Substitutions in a minibinder against an SsgA family regulator

The binder covers a stretch of strand surface and neighboring loops on the SsgA family sporulation/cell division regulator from Amycolatopsis magusensis. The 73-residue minibinder reaches this surface with its N-terminal loop and its second and fourth helices.

Target sequence: MNDAVHQHQFVSLSDADAPVLSRFSYSAAEPFAVSLSFQSGDGTWTDWTFARDLLIAGLAGPVGEGDVRIRPELARDEEFFAVEFESPGGYALVELLRIDVETFLEAASGVVPIGTEEAFFDVDALIDELTNV

Starting binder: NRFEKFTEEEAREKFHELEEKNGEVKDELVELLRLQGIPVEEGDSFDDVLDEMFENFDPDQVYDYYYYLKALQ

Modelled complex:
Amino acid sequence: MNDAVHQHQFVSLSDADAPVLSRFSYSAAEPFAVSLSFQSGDGTWTDWTFARDLLIAGLAGPVGEGDVRIRPELARDEEFFAVEFESPGGYALVELLRIDVETFLEAASGVVPIGTEEAFFDVDALIDELTNV
Amino acid sequence: NRFEKFTEEEAREKFHELEEKNGEVKDELVELLRLQGIPVEEGDSFDDVLDEMFENFDPDQVYDYYYYLKALQ
């Protein structure tokens, strides 16, 4: 039984001259979230965490939540996703291939099926947190 | 801003040109494919490794491999 999924793929960063190696990550320990990691121009890895549901919704049209906006791109001969990360500390525009996103979401659904996330939620740990103060 | 696209036959020519020029492209490609979980062996010919790549990826994914490897040079 797999507790996590990691998928490597290349992405296009708006300020990079070549494709950048990236990794999608999903874990049953945090069943509502996904992470996208990629190397910045200075060689350091940057991580962004956001809702799995936001990524899923982005397959069907423009969506946004907090610092993250996702939209499908239809202007080229192929299907991409544009993901904008915007925070006081920085901005990134990342282009992802649709097939990479779909493959990852299918793999993540194999770990925790969509709509079953609460079954992996630790209710007892939450109750302990609430009763301590 | 995606990179320039090319046909599968053009891609094979470009990968062979890159390998002929640099001599390490096959080994780097094998490592990248293994990272993706594709079972390739270092004893496989370069054409066999390219066959595996084209069998497992869309053309758009293949373009990224080429430009990534080219940029490492």

All structures and rankings here come from computation, and none from measurement. Each variant is built from and compared with the reference, the best design up to that point. Residues belong to the binder unless labeled as the target's.

1. Arg2Gln with Asp64Asn scores far below the starting design. In that design, loop residue Arg2 lies against target Phe80, and Asp64 in helix 4 meets target Phe10 and Pro19. Both substitutions trade a charge for an amide, but the variant has no reliable modelled placement, so neither can be singled out.

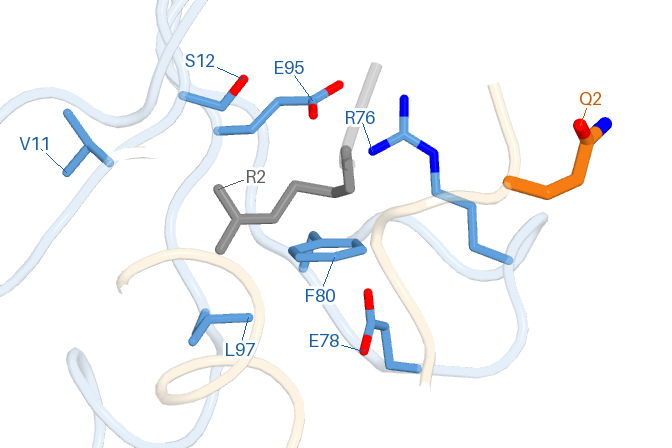
Arg2Gln overlaid on the reference pose near target Phe80 and Glu95, with the old side chain gray, the new one orange and target residues blue. The close-ups each come from a single predicted structure, whose polar contacts are dashed; some don't hold up in repeat predictions, and the text doesn't count them.

2. Arg2Glu and Lys5His together rank worse. Lys5 forms a salt bridge with target Glu78 in the reference, which a mostly neutral histidine would struggle to keep. Glu2 also brings negative charge toward an acidic region. Electrostatics is a plausible cause, though the variant's position is too uncertain to tell.

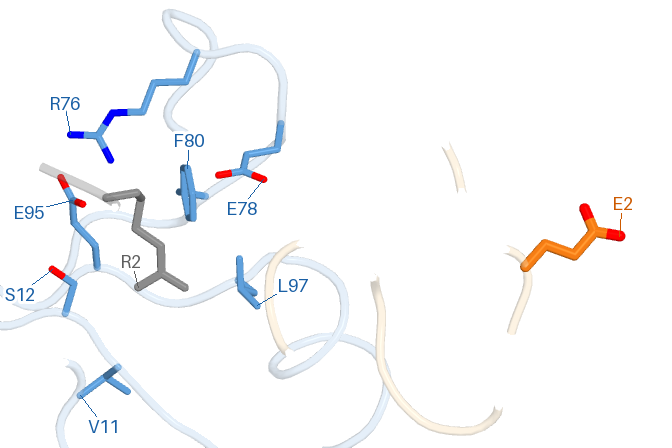
Arg2Glu overlaid on the reference pose near target Glu78, Phe80 and Glu95.

3. Phe3Ile, Lys5Met and Leu35Ile are expected to reduce affinity sharply. They remove the ring lying along target Asp17, Ala18 and Pro19, take away the Lys5 charge, and reshape a helix 2 contact with target His8. No dependable complex emerges to show which matters most.

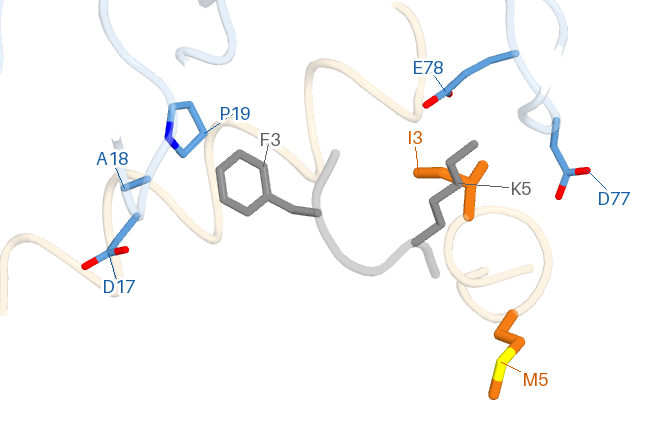
Phe3Ile and Lys5Met overlaid on the reference pose near target Asp17, Pro19 and Glu78.

4. Asn1Ser with Asp64Tyr scores above the reference and replaces it. Tyr64 keeps the contacts with target Phe10 and Pro19 and reaches target Leu97, a nonpolar setting that probably suits a ring better than a carboxylate. At the N-terminus, backbone hydrogen bonding moves from target Glu95 to target Arg76 and Glu78. Tyr63 also gains a hydrogen bond to target Glu78, so the improvement may have several sources.

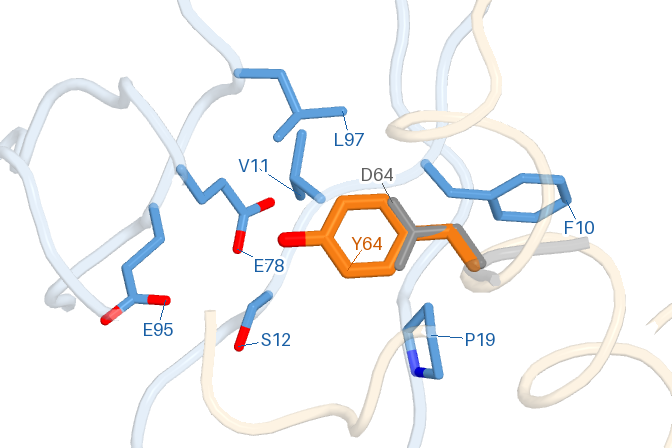
Asp64Tyr beside target Phe10, Pro19 and Leu97.

5. The combination of Arg2Lys, Phe6Leu and Gln36Met is computed to be favorable and becomes the reference. Arg2, by now hydrogen-bonded to target Ser12 and the backbone of target Leu13 and Ala16, gives way to a lysine that bonds to the backbone of target Leu13, Ser14 and Ala16. An ammonium group is well suited to gathering loop carbonyls. In helix 2, Met36 gives up glutamine's hydrogen bond to target His8 but packs against both that residue and target Phe10. Position 6 has no lasting contact either way.

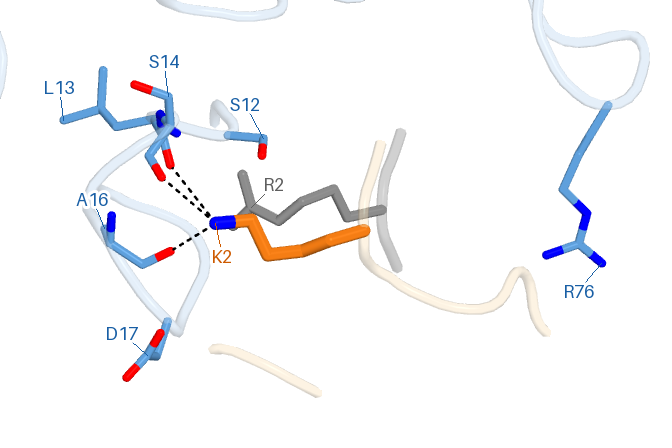
Arg2Lys beside target Leu13, Ser14 and Ala16.

6. Gln61Glu, Tyr64Arg and Tyr68Trp rank much worse, leaving no trustworthy pose. Gln61 hydrogen-bonds to target Asp100, which a glutamate would tend to repel. Arg64 puts a charge among nonpolar residues, and Trp68 enlarges a ring resting on target Phe10 and Pro19. Any of these could be responsible.

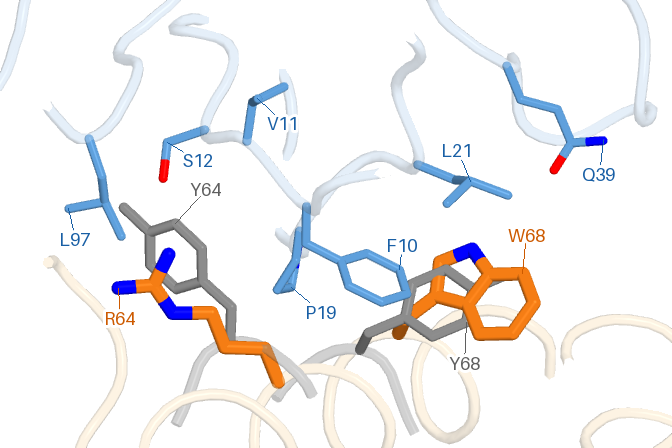
Tyr64Arg and Tyr68Trp near target Phe10, Pro19 and Leu21.

7. Lys2Pro, Glu4Pro and Tyr64Trp score below the reference. Trp64 extends tyrosine's contacts to target Ser12 and Phe80, but Pro2 merely touches target Ser12 and cannot donate lysine's hydrogen bonds. Position 4 stays out of steady contact, while Phe3 loses target Asp17. The wider aromatic footprint apparently does not offset the altered loop.

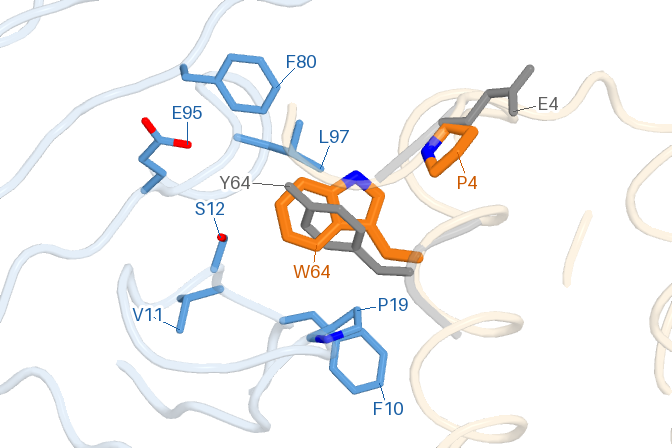
Tyr64Trp and Glu4Pro, with target Phe10, Ser12, Pro19 and Phe80.

8. Asp58Pro with Asp60Gly is computed to be unfavorable. These aspartates, around the start of helix 4, only graze target Ile99 and Leu97 respectively. Pro58 brushes target Leu97 and Gly60 has no stable contact. Nearby Gln61 loses target Ile99 and its hydrogen bond to target Asp100, suggesting an indirect cost through backbone geometry.

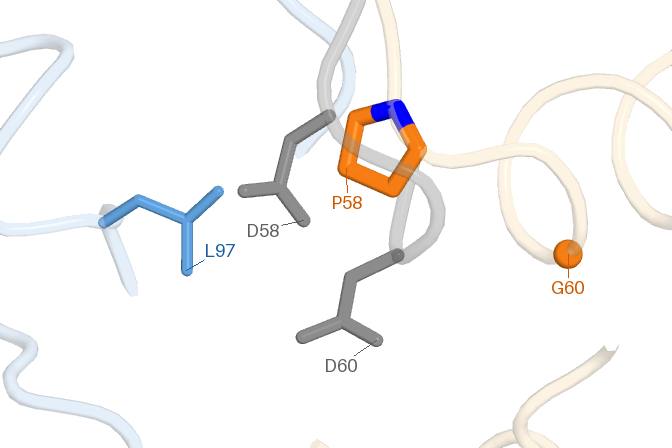
Asp60Gly and Asp58Pro near target Leu97, with the old binder overlaid on the new pose.

9. Asn22Asp and Leu32Phe are predicted to reduce affinity. Position 22, in helix 1, makes no persistent target contact before or after. Phe32 in helix 2 meets target Phe10 just as leucine does, but Met36 loses its hold on that ring, perhaps crowded out by its larger neighbor.

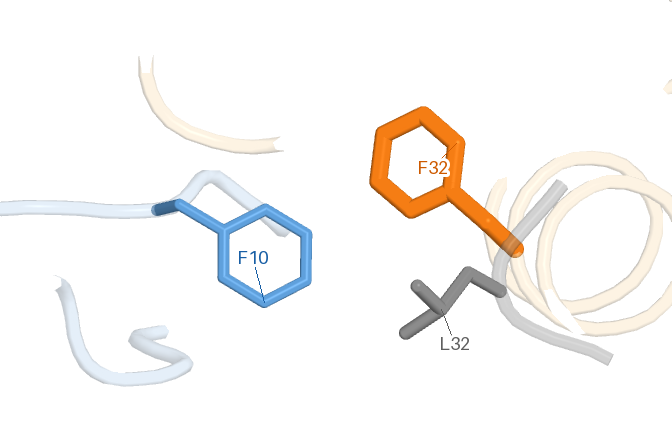
Leu32Phe beside target Phe10.

10. With Leu32Val, Met36Phe and Ala71Leu, the design falls far below the reference. Valine shortens a contact with target Phe10, phenylalanine stiffens the side chain spanning target His8 and Phe10, and leucine adds bulk where alanine skims target Ala18. All remain nonpolar, so shape may be the problem, but the model cannot place this binder with confidence.

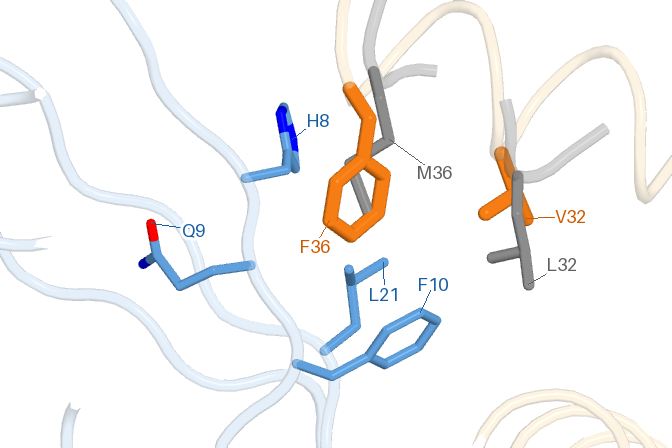
Met36Phe and Leu32Val near target His8, Phe10 and Leu21.

11. Tyr65Lys, Tyr67Val and Ala71Trp are computed to be strongly unfavorable. The two helix 4 tyrosines cover target Phe10 and Pro19 respectively. One becomes charged and the other much smaller, while a large ring arrives near target Ala18. Without a credible pose, these effects cannot be separated.

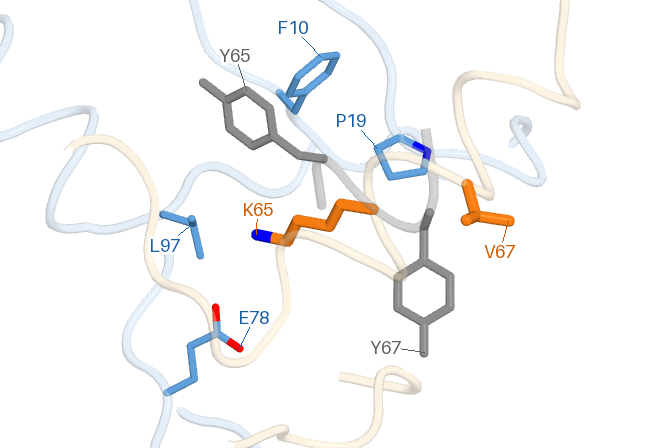
Tyr65Lys and Tyr67Val overlaid on the reference pose near target Phe10 and Pro19.

12. Pairing Leu32Phe with Asp58Pro ranks worse. Phe32 retains target Phe10, Pro58 sits more firmly on target Ile99 than aspartate does, and Gln61 gains contacts with target Gln9 and Phe10. However, Leu35 loses target His8 and Leu21, and Met36 again loses target Phe10. Poorer helix 2 packing may outweigh the gains.

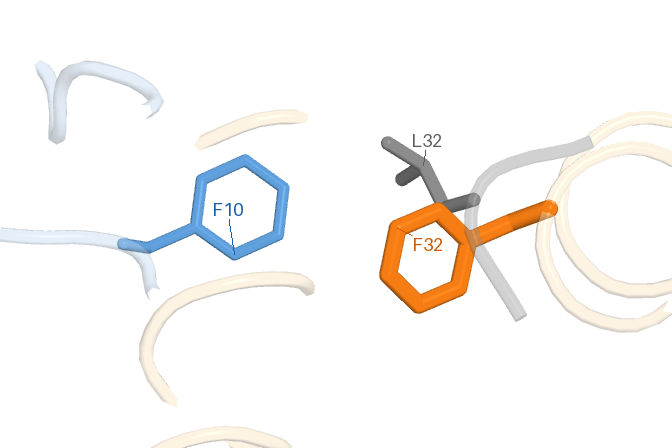
Leu32Phe next to target Phe10.

13. Ile38Val, Tyr64Leu and Tyr65Val score far above the reference, and all three are carried forward. Leu64 keeps target Phe10, Val11 and Pro19 while giving up target Leu97, and Val65 still touches target Phe10. Loop position 38 has no steady contact, and Lys5 newly packs against target Phe80. Two smaller aliphatic side chains may let helix 4 seat more comfortably, although the contacts alone do not explain so large a gain.

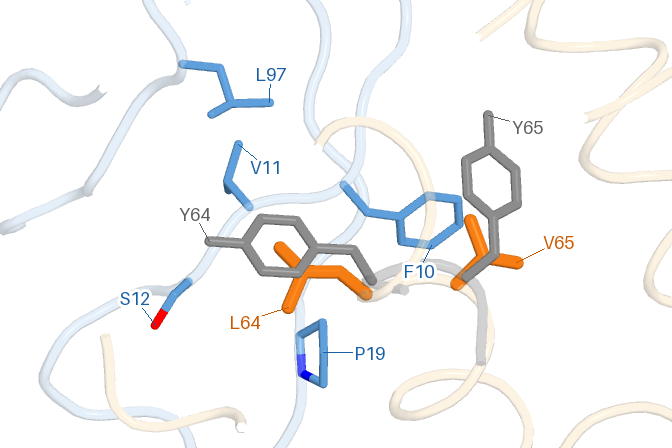
Tyr64Leu and Tyr65Val beside target Phe10, Val11 and Pro19.

14. Leu32Phe, Asp60Gly and Val65Ile score about level with the reference, which is retained. Phe32 and Ile65 both preserve contact with target Phe10. Glycine removes a negative charge close to target Glu79, while Lys5 loses target Phe80, so small effects may cancel. Met36 keeps its contacts this time, suggesting that any crowding by Phe32 depends on its surroundings.

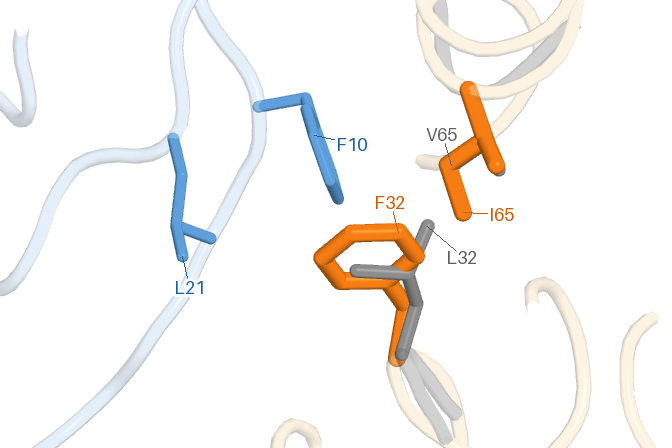
Leu32Phe and Val65Ile near target Phe10 and Leu21.

15. Glu28Ile with Leu64Tyr is expected to reduce affinity. Position 28, in helix 2, does not consistently touch the target in either form. Tyr64 regains target Leu97, but Lys5 loses target Phe80 and Asp60 comes near the like charge of target Glu78. The larger ring may shift the binder slightly.

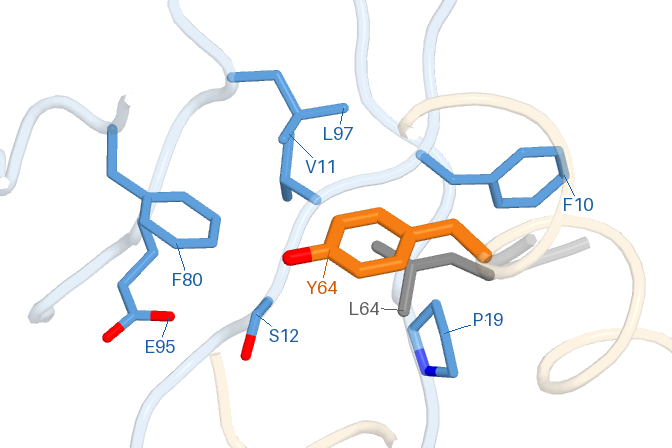
Leu64Tyr among target Phe10, Val11, Pro19 and Leu97.

16. Lys2Trp and Tyr67Phe rank far worse. Phe67 stays on target Pro19 as tyrosine does, whereas Trp2 loses lysine's hydrogen bonds and finds no stable contact in their place. Phe3 also comes away from target Ser12, Ala18 and Pro19. Release of the N-terminal loop is the likelier cause, though the lost hydroxyl is not tested alone.

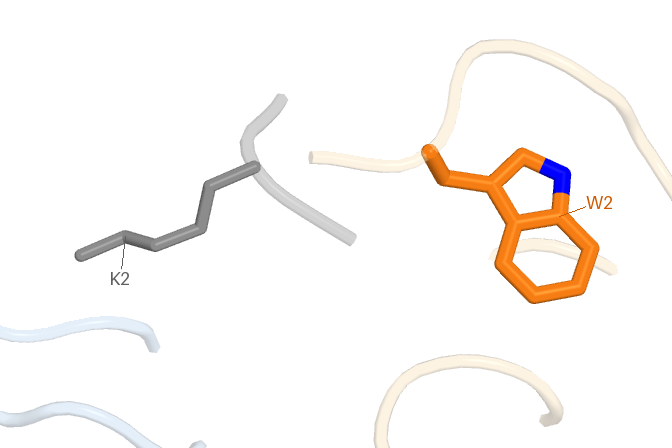
Lys2Trp with the old binder overlaid on the new pose, and no target residue close enough to be drawn.

17. Val25Ile plus Leu64Tyr scores below the reference. Neither residue at position 25, in helix 2, has a steady target contact, and Tyr64 adds target Ser12 and Leu97 to those of leucine. Tyrosine has now ranked below leucine with two different partner substitutions, which suggests that fit matters more here than reach.

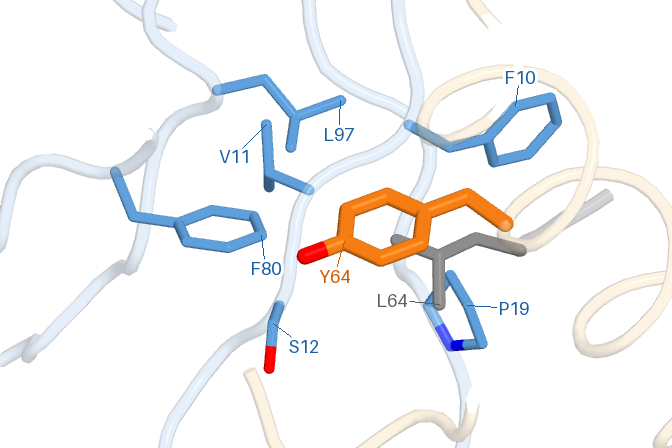
Leu64Tyr among target Phe10, Ser12, Pro19 and Leu97.

18. Lys2His, Leu35Asn and Tyr68Arg are predicted to reduce affinity greatly. Histidine is shorter than the lysine that reaches the target's loop backbone and is usually uncharged. Asn35 puts a polar group where leucine meets target His8 and Leu21, and Arg68 replaces the ring on target Phe10 and Pro19. The pose is too uncertain to apportion the loss.

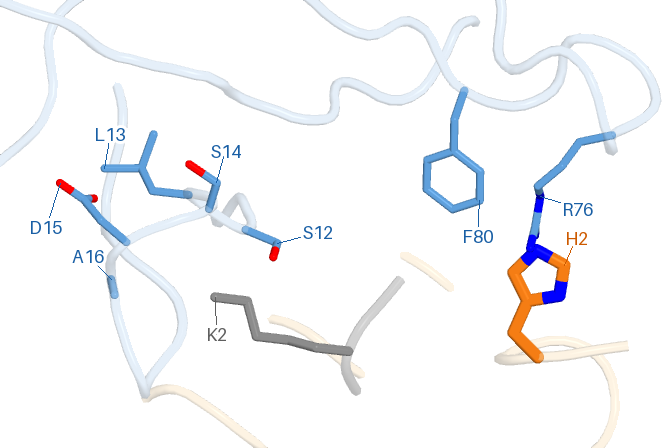
Lys2His overlaid on the reference pose near target Leu13, Ser14 and Ala16.

The best design overall is variant 13, which ranks far better than the start and has a confidently predicted interface. It carries Asn1Ser, Arg2Lys, Phe6Leu, Gln36Met, Ile38Val, Asp64Leu and Tyr65Val.

Final binder: SKFEKLTEEEAREKFHELEEKNGEVKDELVELLRLMGVPVEEGDSFDDVLDEMFENFDPDQVYLVYYYLKALQ

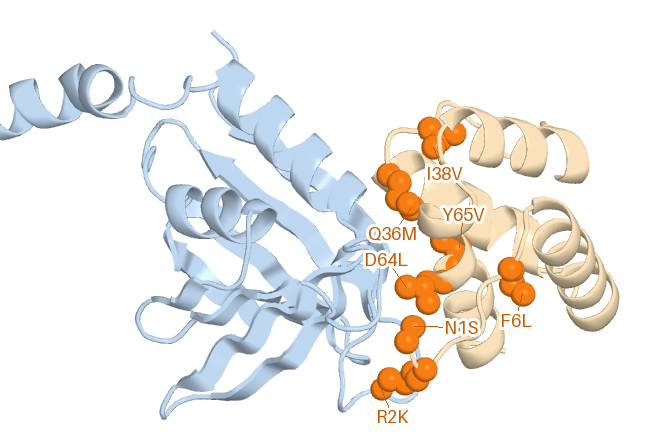
The final complex, with the target pale blue, the binder pale orange and side chains that differ from the start shown as orange spheres.

For this target, the predictions favor nonpolar packing around its Phe10 and Pro19. The binder supplies compact aliphatic side chains at Leu32, Leu64 and Val65, rings at Phe3, Tyr67 and Tyr68, and Leu35 and flexible Met36 extending toward the target's His8. At the edges, the preferred design uses Lys2 to bond with the backbone of target Leu13, Ser14 and Ala16, Lys5 to pair with target Glu79, and the Gln61 amide to meet target Asp100.

Because substitutions come in groups, the individual preferences remain inferences. The predictions argue against charged residues in the nonpolar patch, against replacing Lys2 with proline, tryptophan or histidine, and against proline at position 58. They also discourage enlarging Leu64 simply to touch more of the target.